# Shaping a minibinder against a bacterial hydrolase

We start with a 68-residue helical minibinder and its target, L-2-amino-thiazoline-4-carboxylic acid hydrolase from Eubacteriales.

Target sequence: MAIKNNENPVMETVAVNRSQIEHRATWMGLIYDEMKKEGLDAEGIIRRAIKRTGCIHGEGFRKQCADPADGSQFCQVFLGTEDNVGPQTFGMDHICSDRDNVSVEFHYCALVSAWKKLGFDDETCALLCDIAMDGDRGIAEAMGMTLDLTDTIAKGCETCKLHFYK

Starting binder: GSELIARMRAILQAQFGIGPNSPPADAYIRAFEEYAAKKREDDDDDLSDDELIELFIPFIQRLQYRFF

The two are predicted to dock like this:
């Protein structure tokens, strides 16, 4: 299934936030590509680095929760549900949470947008997305949760479907 | 006021590596001002500059720390 990303226009502040995400995605994608050209284990090396980054950032999210065991509080901080930029950045909807669960659908992925602009094919975008998800898996671990990612835009799905659980 | 904005620009530069007078800095400050205005209305509270800074840092972190 070909990748289809929802490129609808957004407010300036959301567009700027998307460009910041695209910047880090561009670094990741080009570092991956250059490591592959050198015959290195690009996937393994980058997965480990991104997982480590996710664990660091997850601790930051944990500190923002008054009760870090409460998945609803994690939902609020991770997805920025009360923020005015975060949810629009990824076109979030279907946000649900309780103490043990957080789920959401993303209708836009800025990472995929960046990688397609670099000229990566759909197979490479799907792999890069899966590698990038080790960051969010690291965030999940910091919260004592597991991330299940059933669908991604990078794999040609209509949305990304994320479920954090414990 | 203008003193608060200067503090926010300094934080963006020092803690987040965002040029203090760059378009991203301007956009993030505008977004935060809108966020803070809504929070004041919802909570019916005035927030001090120090309290606003304490809200600002995690607000930016929530935009910057997510990899996905």
């Amino acid at each position: 299934m070909a990748i289809k990303n929802n490129e609808n226009p957004v407010m300036e502040t959301v567009a700027v936030n998307r460009s910041q995400i695209e910047h880090r995605a561009t670094w990741m994608g080009l570092i991956y590509d250059e490591m592959k050209k050198e015959g290195l284990d690009a996937e393994g090396i980058i997965r480990r680095a991104i997982k480590r980054t996710g664990c660091i950032h997850g601790e930051g999210f944990r500190k923002q929760c008054a009760d870090p065991a409460d998945g609803s509080q994690f939902c609020q901080v991770f997805l920025g549900t009360e923020d005015n930029v975060g949810p629009q950045t990824f076109g979030m909807d279907h946000i649900c949470s309780d103490r043990d669960n957080v789920s959401v659908e993303f209708h836009y992925c800025a990472l995929v947008s960046a990688w397609k602009k670099l000229g990566f094919d759909d197979e490479t975008c799907a792999l890069l997305c899966d590698i990038a998800m080790d960051g969010d898996r690291g965030i999940a671990e910091a919260m004592g949760m597991t991330l299940d990612l059933t669908d991604t835009i990078a794999k040609g799905c209509e949305t990304c479907k994320l479920h954090f659980y414990k | 006021g203008s003193e608060l904005i200067a503090r926010m620009r300094a934080i963006l530069q020092a803690q987040f590596g965002i040029g203090p007078n760059s378009p991203p800095a301007d956009a993030y400050i505008r977004a935060f001002e809108e966020y803070a205005a809504k929070k004041r209305e919802d909570d019916d509270d005035d927030l001090s500059d120090d309290e606003l800074i304490e809200l600002f840092i995690p607000f930016i972190q929530r935009l910057q720390y997510r990899f996905f």

Every structure and outcome here is a computed prediction, with no affinity measurement behind it.

The binder lays its second helix along the target helix bearing Glu12, Thr13, Val16 and Asn17. Its third helix passes the target's Gln64, Val77 and Asp83, and its tail, Tyr65 to Phe68, reaches in among His57, Phe78 and Phe90.

Changes always refer to the binder. Each candidate is built on and compared with the reference, our best design so far.

## The helix faces and the tail

Our first candidate, A31D, is predicted to impair binding. Ala31, in the second helix, rests against the target's Thr13, and its backbone hydrogen-bonds to Asn84. With aspartate, no reliable pose emerges, perhaps because this close fit cannot accommodate a charge.

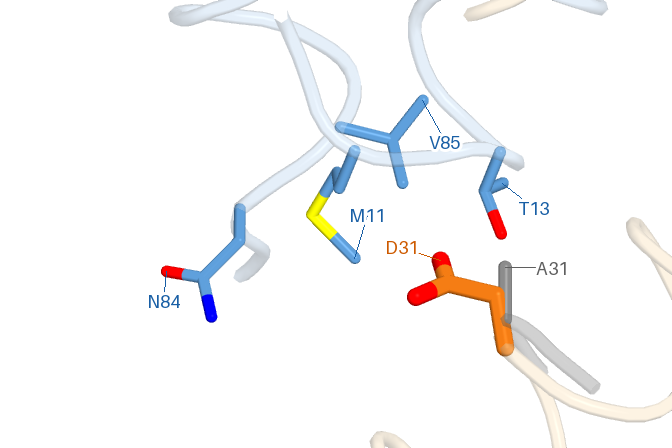
A31D near the target's Thr13 and Asn84, with the old side chain gray, the new one orange and target residues blue. Each close-up shows one of several predicted models, with close polar atoms joined by dashes; a bond that most other predictions lack is treated as absent in the text.

With F67I, predicted binding stays about the same. The tail gives up an aromatic contact with the target's Ile50 and gains a backbone hydrogen bond to Arg24, possibly an even trade. We keep phenylalanine.

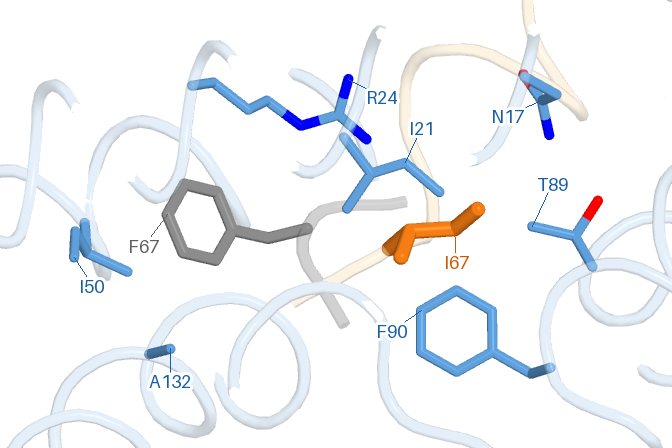
F67I with the target's Arg24, Ile50 and Phe90.

F59Q is predicted to impair binding severely. Phe59, in the third helix, lies against the target's Asp83; glutamine leaves no dependable pose. A broad ring may cover this loop better than a flexible amide.

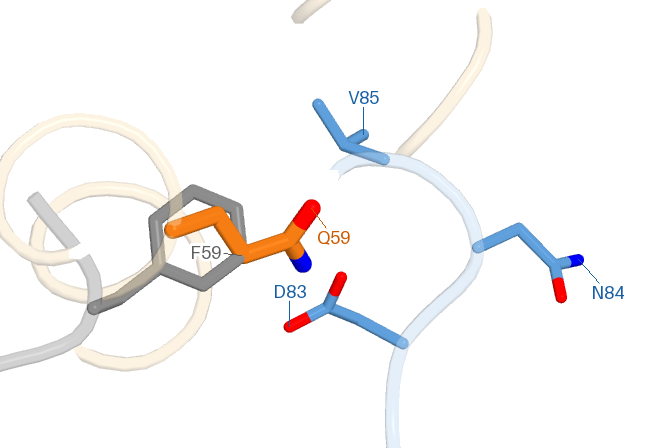
F59Q beside the target's Asp83, Asn84 and Val85.

Next comes A14F/D42R/Q64L, which is predicted to improve binding and becomes the reference. Position 42, previously without a steady partner, now forms a salt bridge with the target's Glu82. Binder residue 64 still only grazes the target, residue 14 makes no lasting contact, and Arg62 loses its hydrogen bond to the target's Gln64. The charge pairing is a plausible cause, but the changes arrive together.

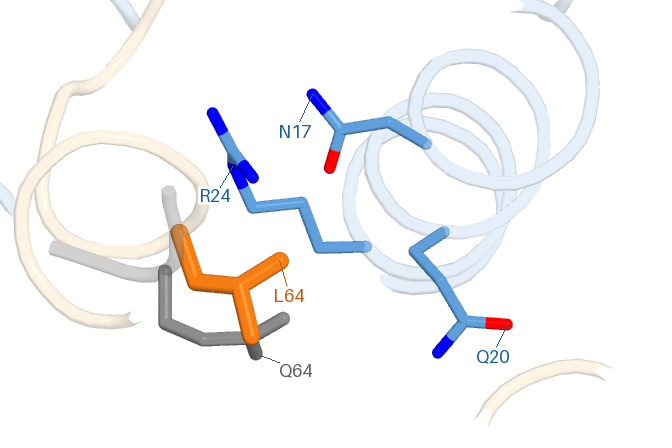
Q64L near the target's Asn17, Gln20 and Arg24.

## The tail and the third helix

For I18N/R66H/F67I, the prediction is greatly impaired binding. In the reference, Ile18 brushes the target's Gln20, Arg66 hydrogen-bonds to the backbone of Phe78 and Leu79, and Phe67's backbone bonds to Asp136. The candidate has no trustworthy pose, so we cannot assign blame.

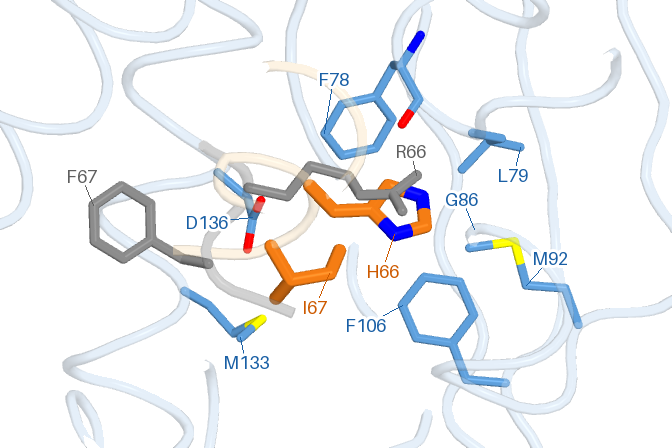
F67I and R66H with the target's Phe78, Leu79 and Asp136.

A31N/R62Y/L63S/R66L is predicted to impair binding heavily. It replaces Arg62, which pairs with the target's Asp83, and Leu63, which touches Asn17 and Val85, along with Ala31 and Arg66. No convincing pose remains; the combined loss of charge and hydrophobic surface may be too much.

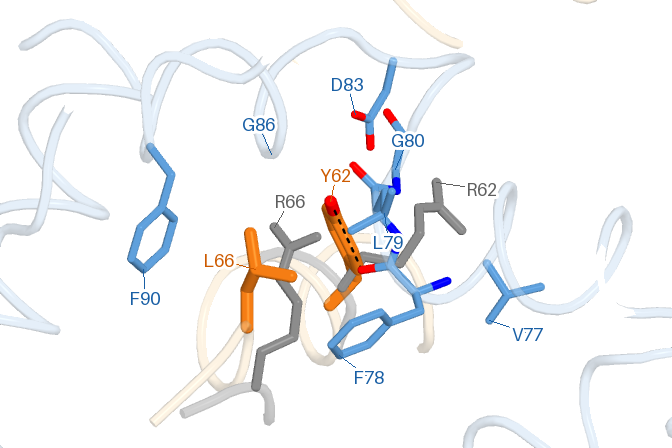
R66L and R62Y near the target's Val77, Phe78 and Asp83.

Now take R66H alone: it is predicted to improve binding greatly, and we carry it forward. Arginine's bonds to the target backbone go, but histidine nestles against the target's Ile21, Phe78 and Phe90 and adds a side-chain hydrogen bond to Arg24. The binder's Phe67 also gains contacts with Gly54 and Asp136. A compact, polar ring seems to suit a greasy pocket bordered by arginine. So the earlier triple's setback probably involved its other changes, or their combination.

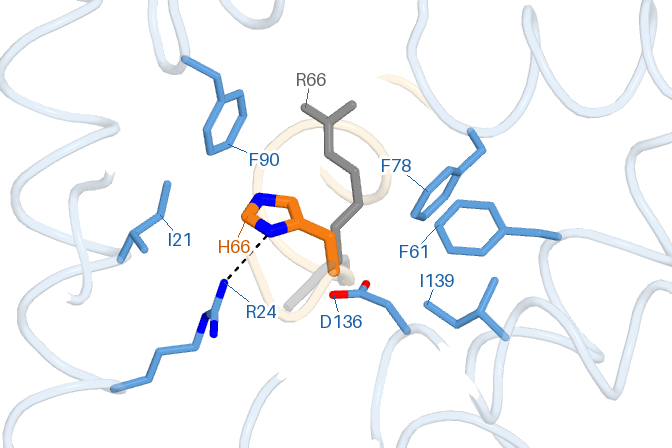
R66H among the target's Ile21, Arg24, Phe78 and Phe90.

A27R/R62K/L63V is predicted to impair binding sharply. Ala27 sits against the target's Val16, Arg62 spans Val77, Phe78 and Asp83, and Leu63 meets Asn17 and Val85. Crowding at 27 or shorter reach at the others could matter, but no reliable pose lets us check.

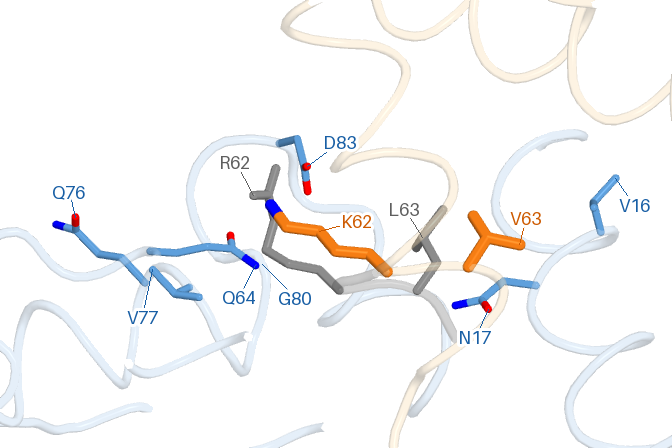
R62K and L63V near the target's Asn17, Val77 and Asp83.

## Around the target's acidic loop

The candidate R42N/F59W/L63A is predicted to impair binding substantially. Asn42 loses the salt bridge with the target's Glu82, and Ala63 gives up Val85, holding Asn17 only through its backbone. Trp59 does settle against Asp83, but His66 loses its side-chain bond to Arg24. The losses apparently outweigh the gains.

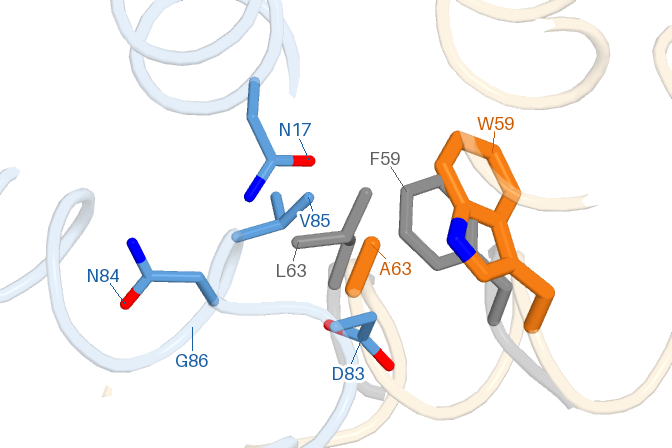
L63A and F59W with the target's Asn17, Asp83 and Val85.

D43E leaves predicted binding essentially unchanged. Neither acid makes a steady target contact from this spot in the second helix, and we retain aspartate.

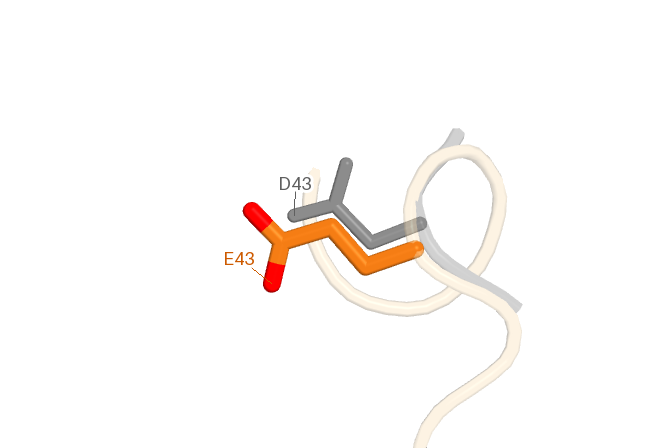
D43E, with no target residue close enough to be drawn.

On its own, R62K is predicted to impair binding. Lysine keeps the salt bridge with the target's Asp83 but trades Val77 and Phe78 for Gly80, while neighboring Leu63 slips off Asn17. Charge alone seems insufficient: arginine's broad, flat tip may also provide useful packing.

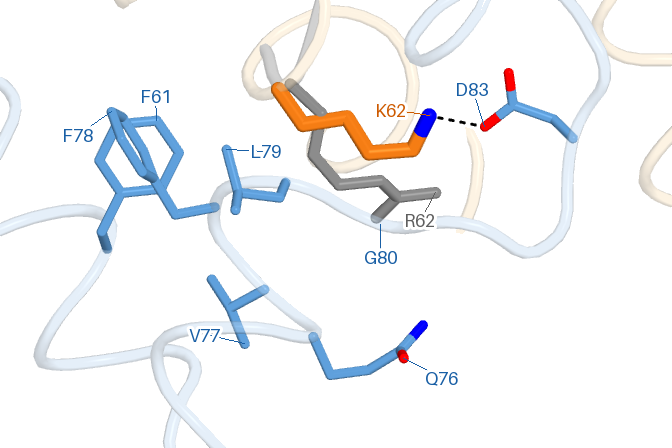
R62K with the target's Val77, Phe78, Gly80 and Asp83.

## Along the second helix and into the tail

A27V makes little difference to predicted binding. Valine adds the target's Glu12 and Thr13 to the existing Val16 contact, but the binder's Ala31 loses Thr13 and its Tyr35 loses Asp83. These shifts may cancel, and the reference stands.

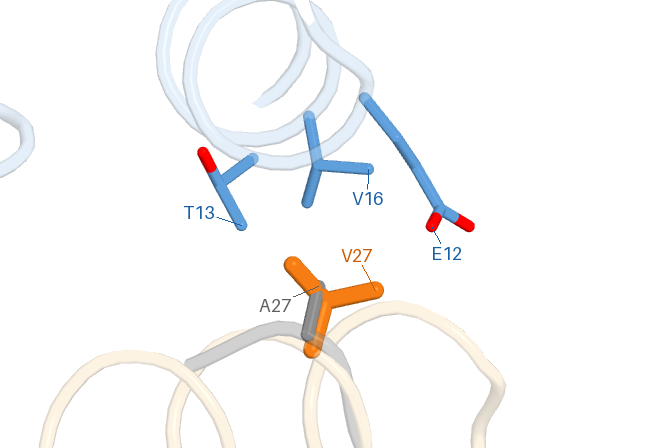
A27V beside the target's Glu12, Thr13 and Val16.

With P24R/F59V/L63M/H66Q, we get a prediction of badly impaired binding. Gln66 bonds to the backbone of the target's Phe78 and Leu79, much as arginine did, and abandons histidine's pocket contacts. The new arginine only skims Val16 and Gln20, where proline sat snugly. Val59 has no steady partner, though Met63 keeps Val85. Losing histidine is a likely contributor, but it is not isolated here.

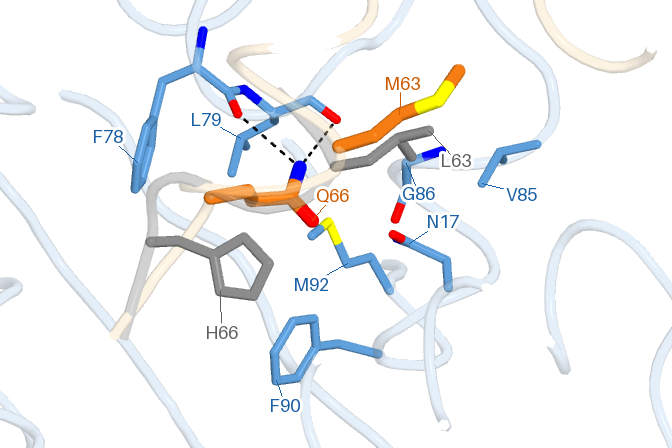
H66Q and L63M with the target's Phe78, Leu79, Val85 and Met92.

A31G/L63S/Y65M/F67Y is predicted to impair binding markedly, and yields no credible pose. Besides trimming positions 31 and 63, it removes Tyr65's ring from the target's His57 and Phe61. It also adds a hydroxyl to Phe67, which fits among Ile50, Gly54, Gly135 and Ile139, where a polar group may be unwelcome.

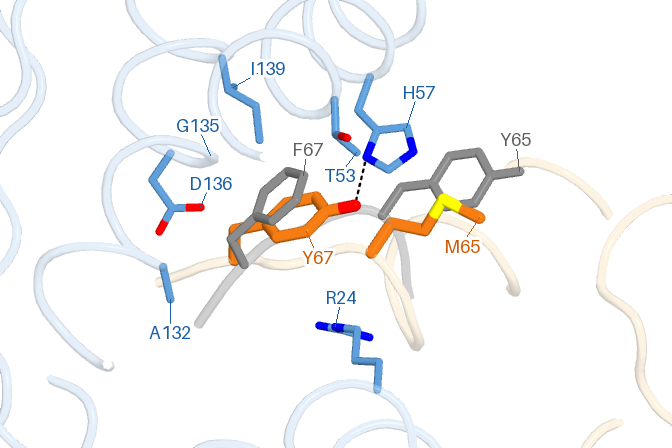
F67Y and Y65M near the target's His57, Gly135 and Ile139.

P20A/P23Y/A27V/F59W is predicted to improve binding, giving us a new reference. Where Pro23 had no steady partner, tyrosine hydrogen-bonds to the target's Glu12 and covers Val16. Val27 touches Glu12, Thr13 and Val16, while Trp59 hydrogen-bonds to Asp83, which loses its salt bridge with Arg62. Ala20, like the proline before it, has no lasting contact. Since A27V alone was neutral, aromatic donors meeting target acids are an attractive explanation, though neither is tested separately.

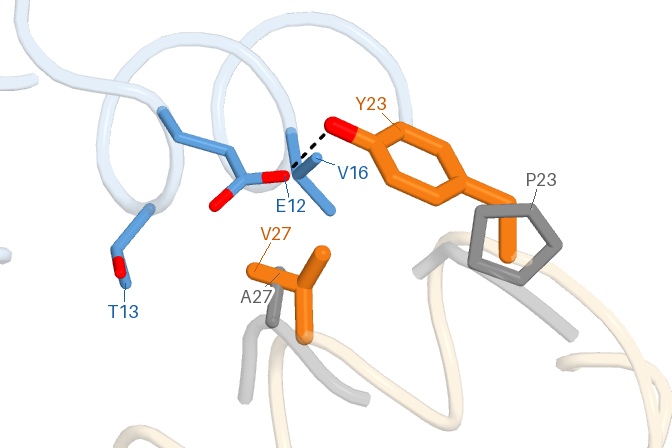
A27V and P23Y against the target's Glu12, Thr13 and Val16.

## The end of the third helix and the tail

L63F is predicted to impair binding. The ring keeps the target's Val85 and reaches Asp83, but the backbone bonds from binder residue 63 to Asn17 and from Leu64 to Arg24 disappear. The extra bulk may nudge the helix end out of place.

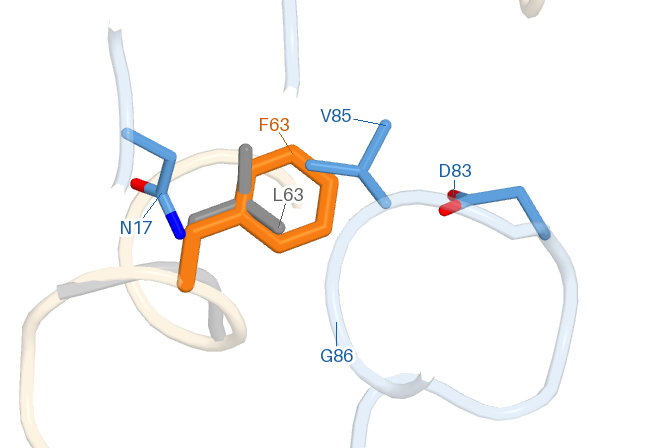
L63F with the target's Asn17, Asp83 and Val85.

For Y28N/Y65T/F68L, a large impairment of binding is predicted. Asn28 loses tyrosine's hold on the target's Val16 and Asn17, and Thr65 keeps His57 but not Phe61. Leu68 leaves the pocket lined by Phe78, Leu79, Phe90, Met92, Phe106 and Met133, and Phe67 moves onto Phe90 and Phe106. Shrinking these aromatics together seems to rearrange the tail.

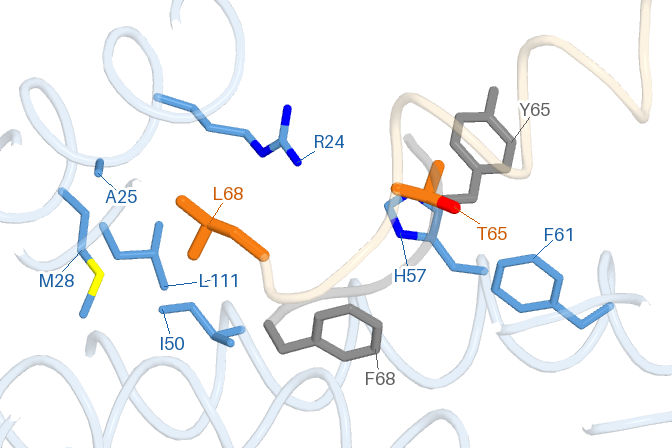
F68L and Y65T near the target's Arg24, Met28, His57 and Phe61, with the old binder laid onto the new pose.

## What this target wants

The best design carries A14F/P20A/P23Y/A27V/D42R/F59W/Q64L/R66H. It has a confidently modelled interface and is predicted to bind far better than the start.

Final binder: GSELIARMRAILQFQFGIGANSYPADVYIRAFEEYAAKKRERDDDDLSDDELIELFIPWIQRLLYHFF

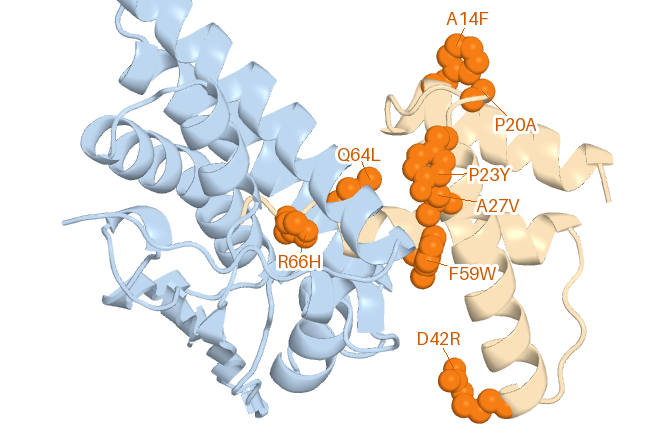
The final complex, target pale blue and binder pale orange, with side chains that differ from the start as orange spheres.

The predictions favor a ring-rich tail. The clearest evidence is for binder His66, which combines hydrophobic contact with a hydrogen bond to the target's Arg24. Around it, Tyr65 covers the target's His57 and Phe61, Phe67 lies by Ile50 and Ile139, and Phe68 fills the hydrophobic pocket, though isoleucine at 67 was tolerated early on.

Along the helices, they favor a small residue at 31, a large aromatic at 59, arginine at 62 and leucine at 63. Grouped changes also support Tyr23 facing the target's Glu12, Tyr28 over Asn17, and Arg42 paired with Glu82.

They argue against aspartate at 31, glutamine at 59, lysine at 62, phenylalanine at 63, and shrinking several interface aromatics at once.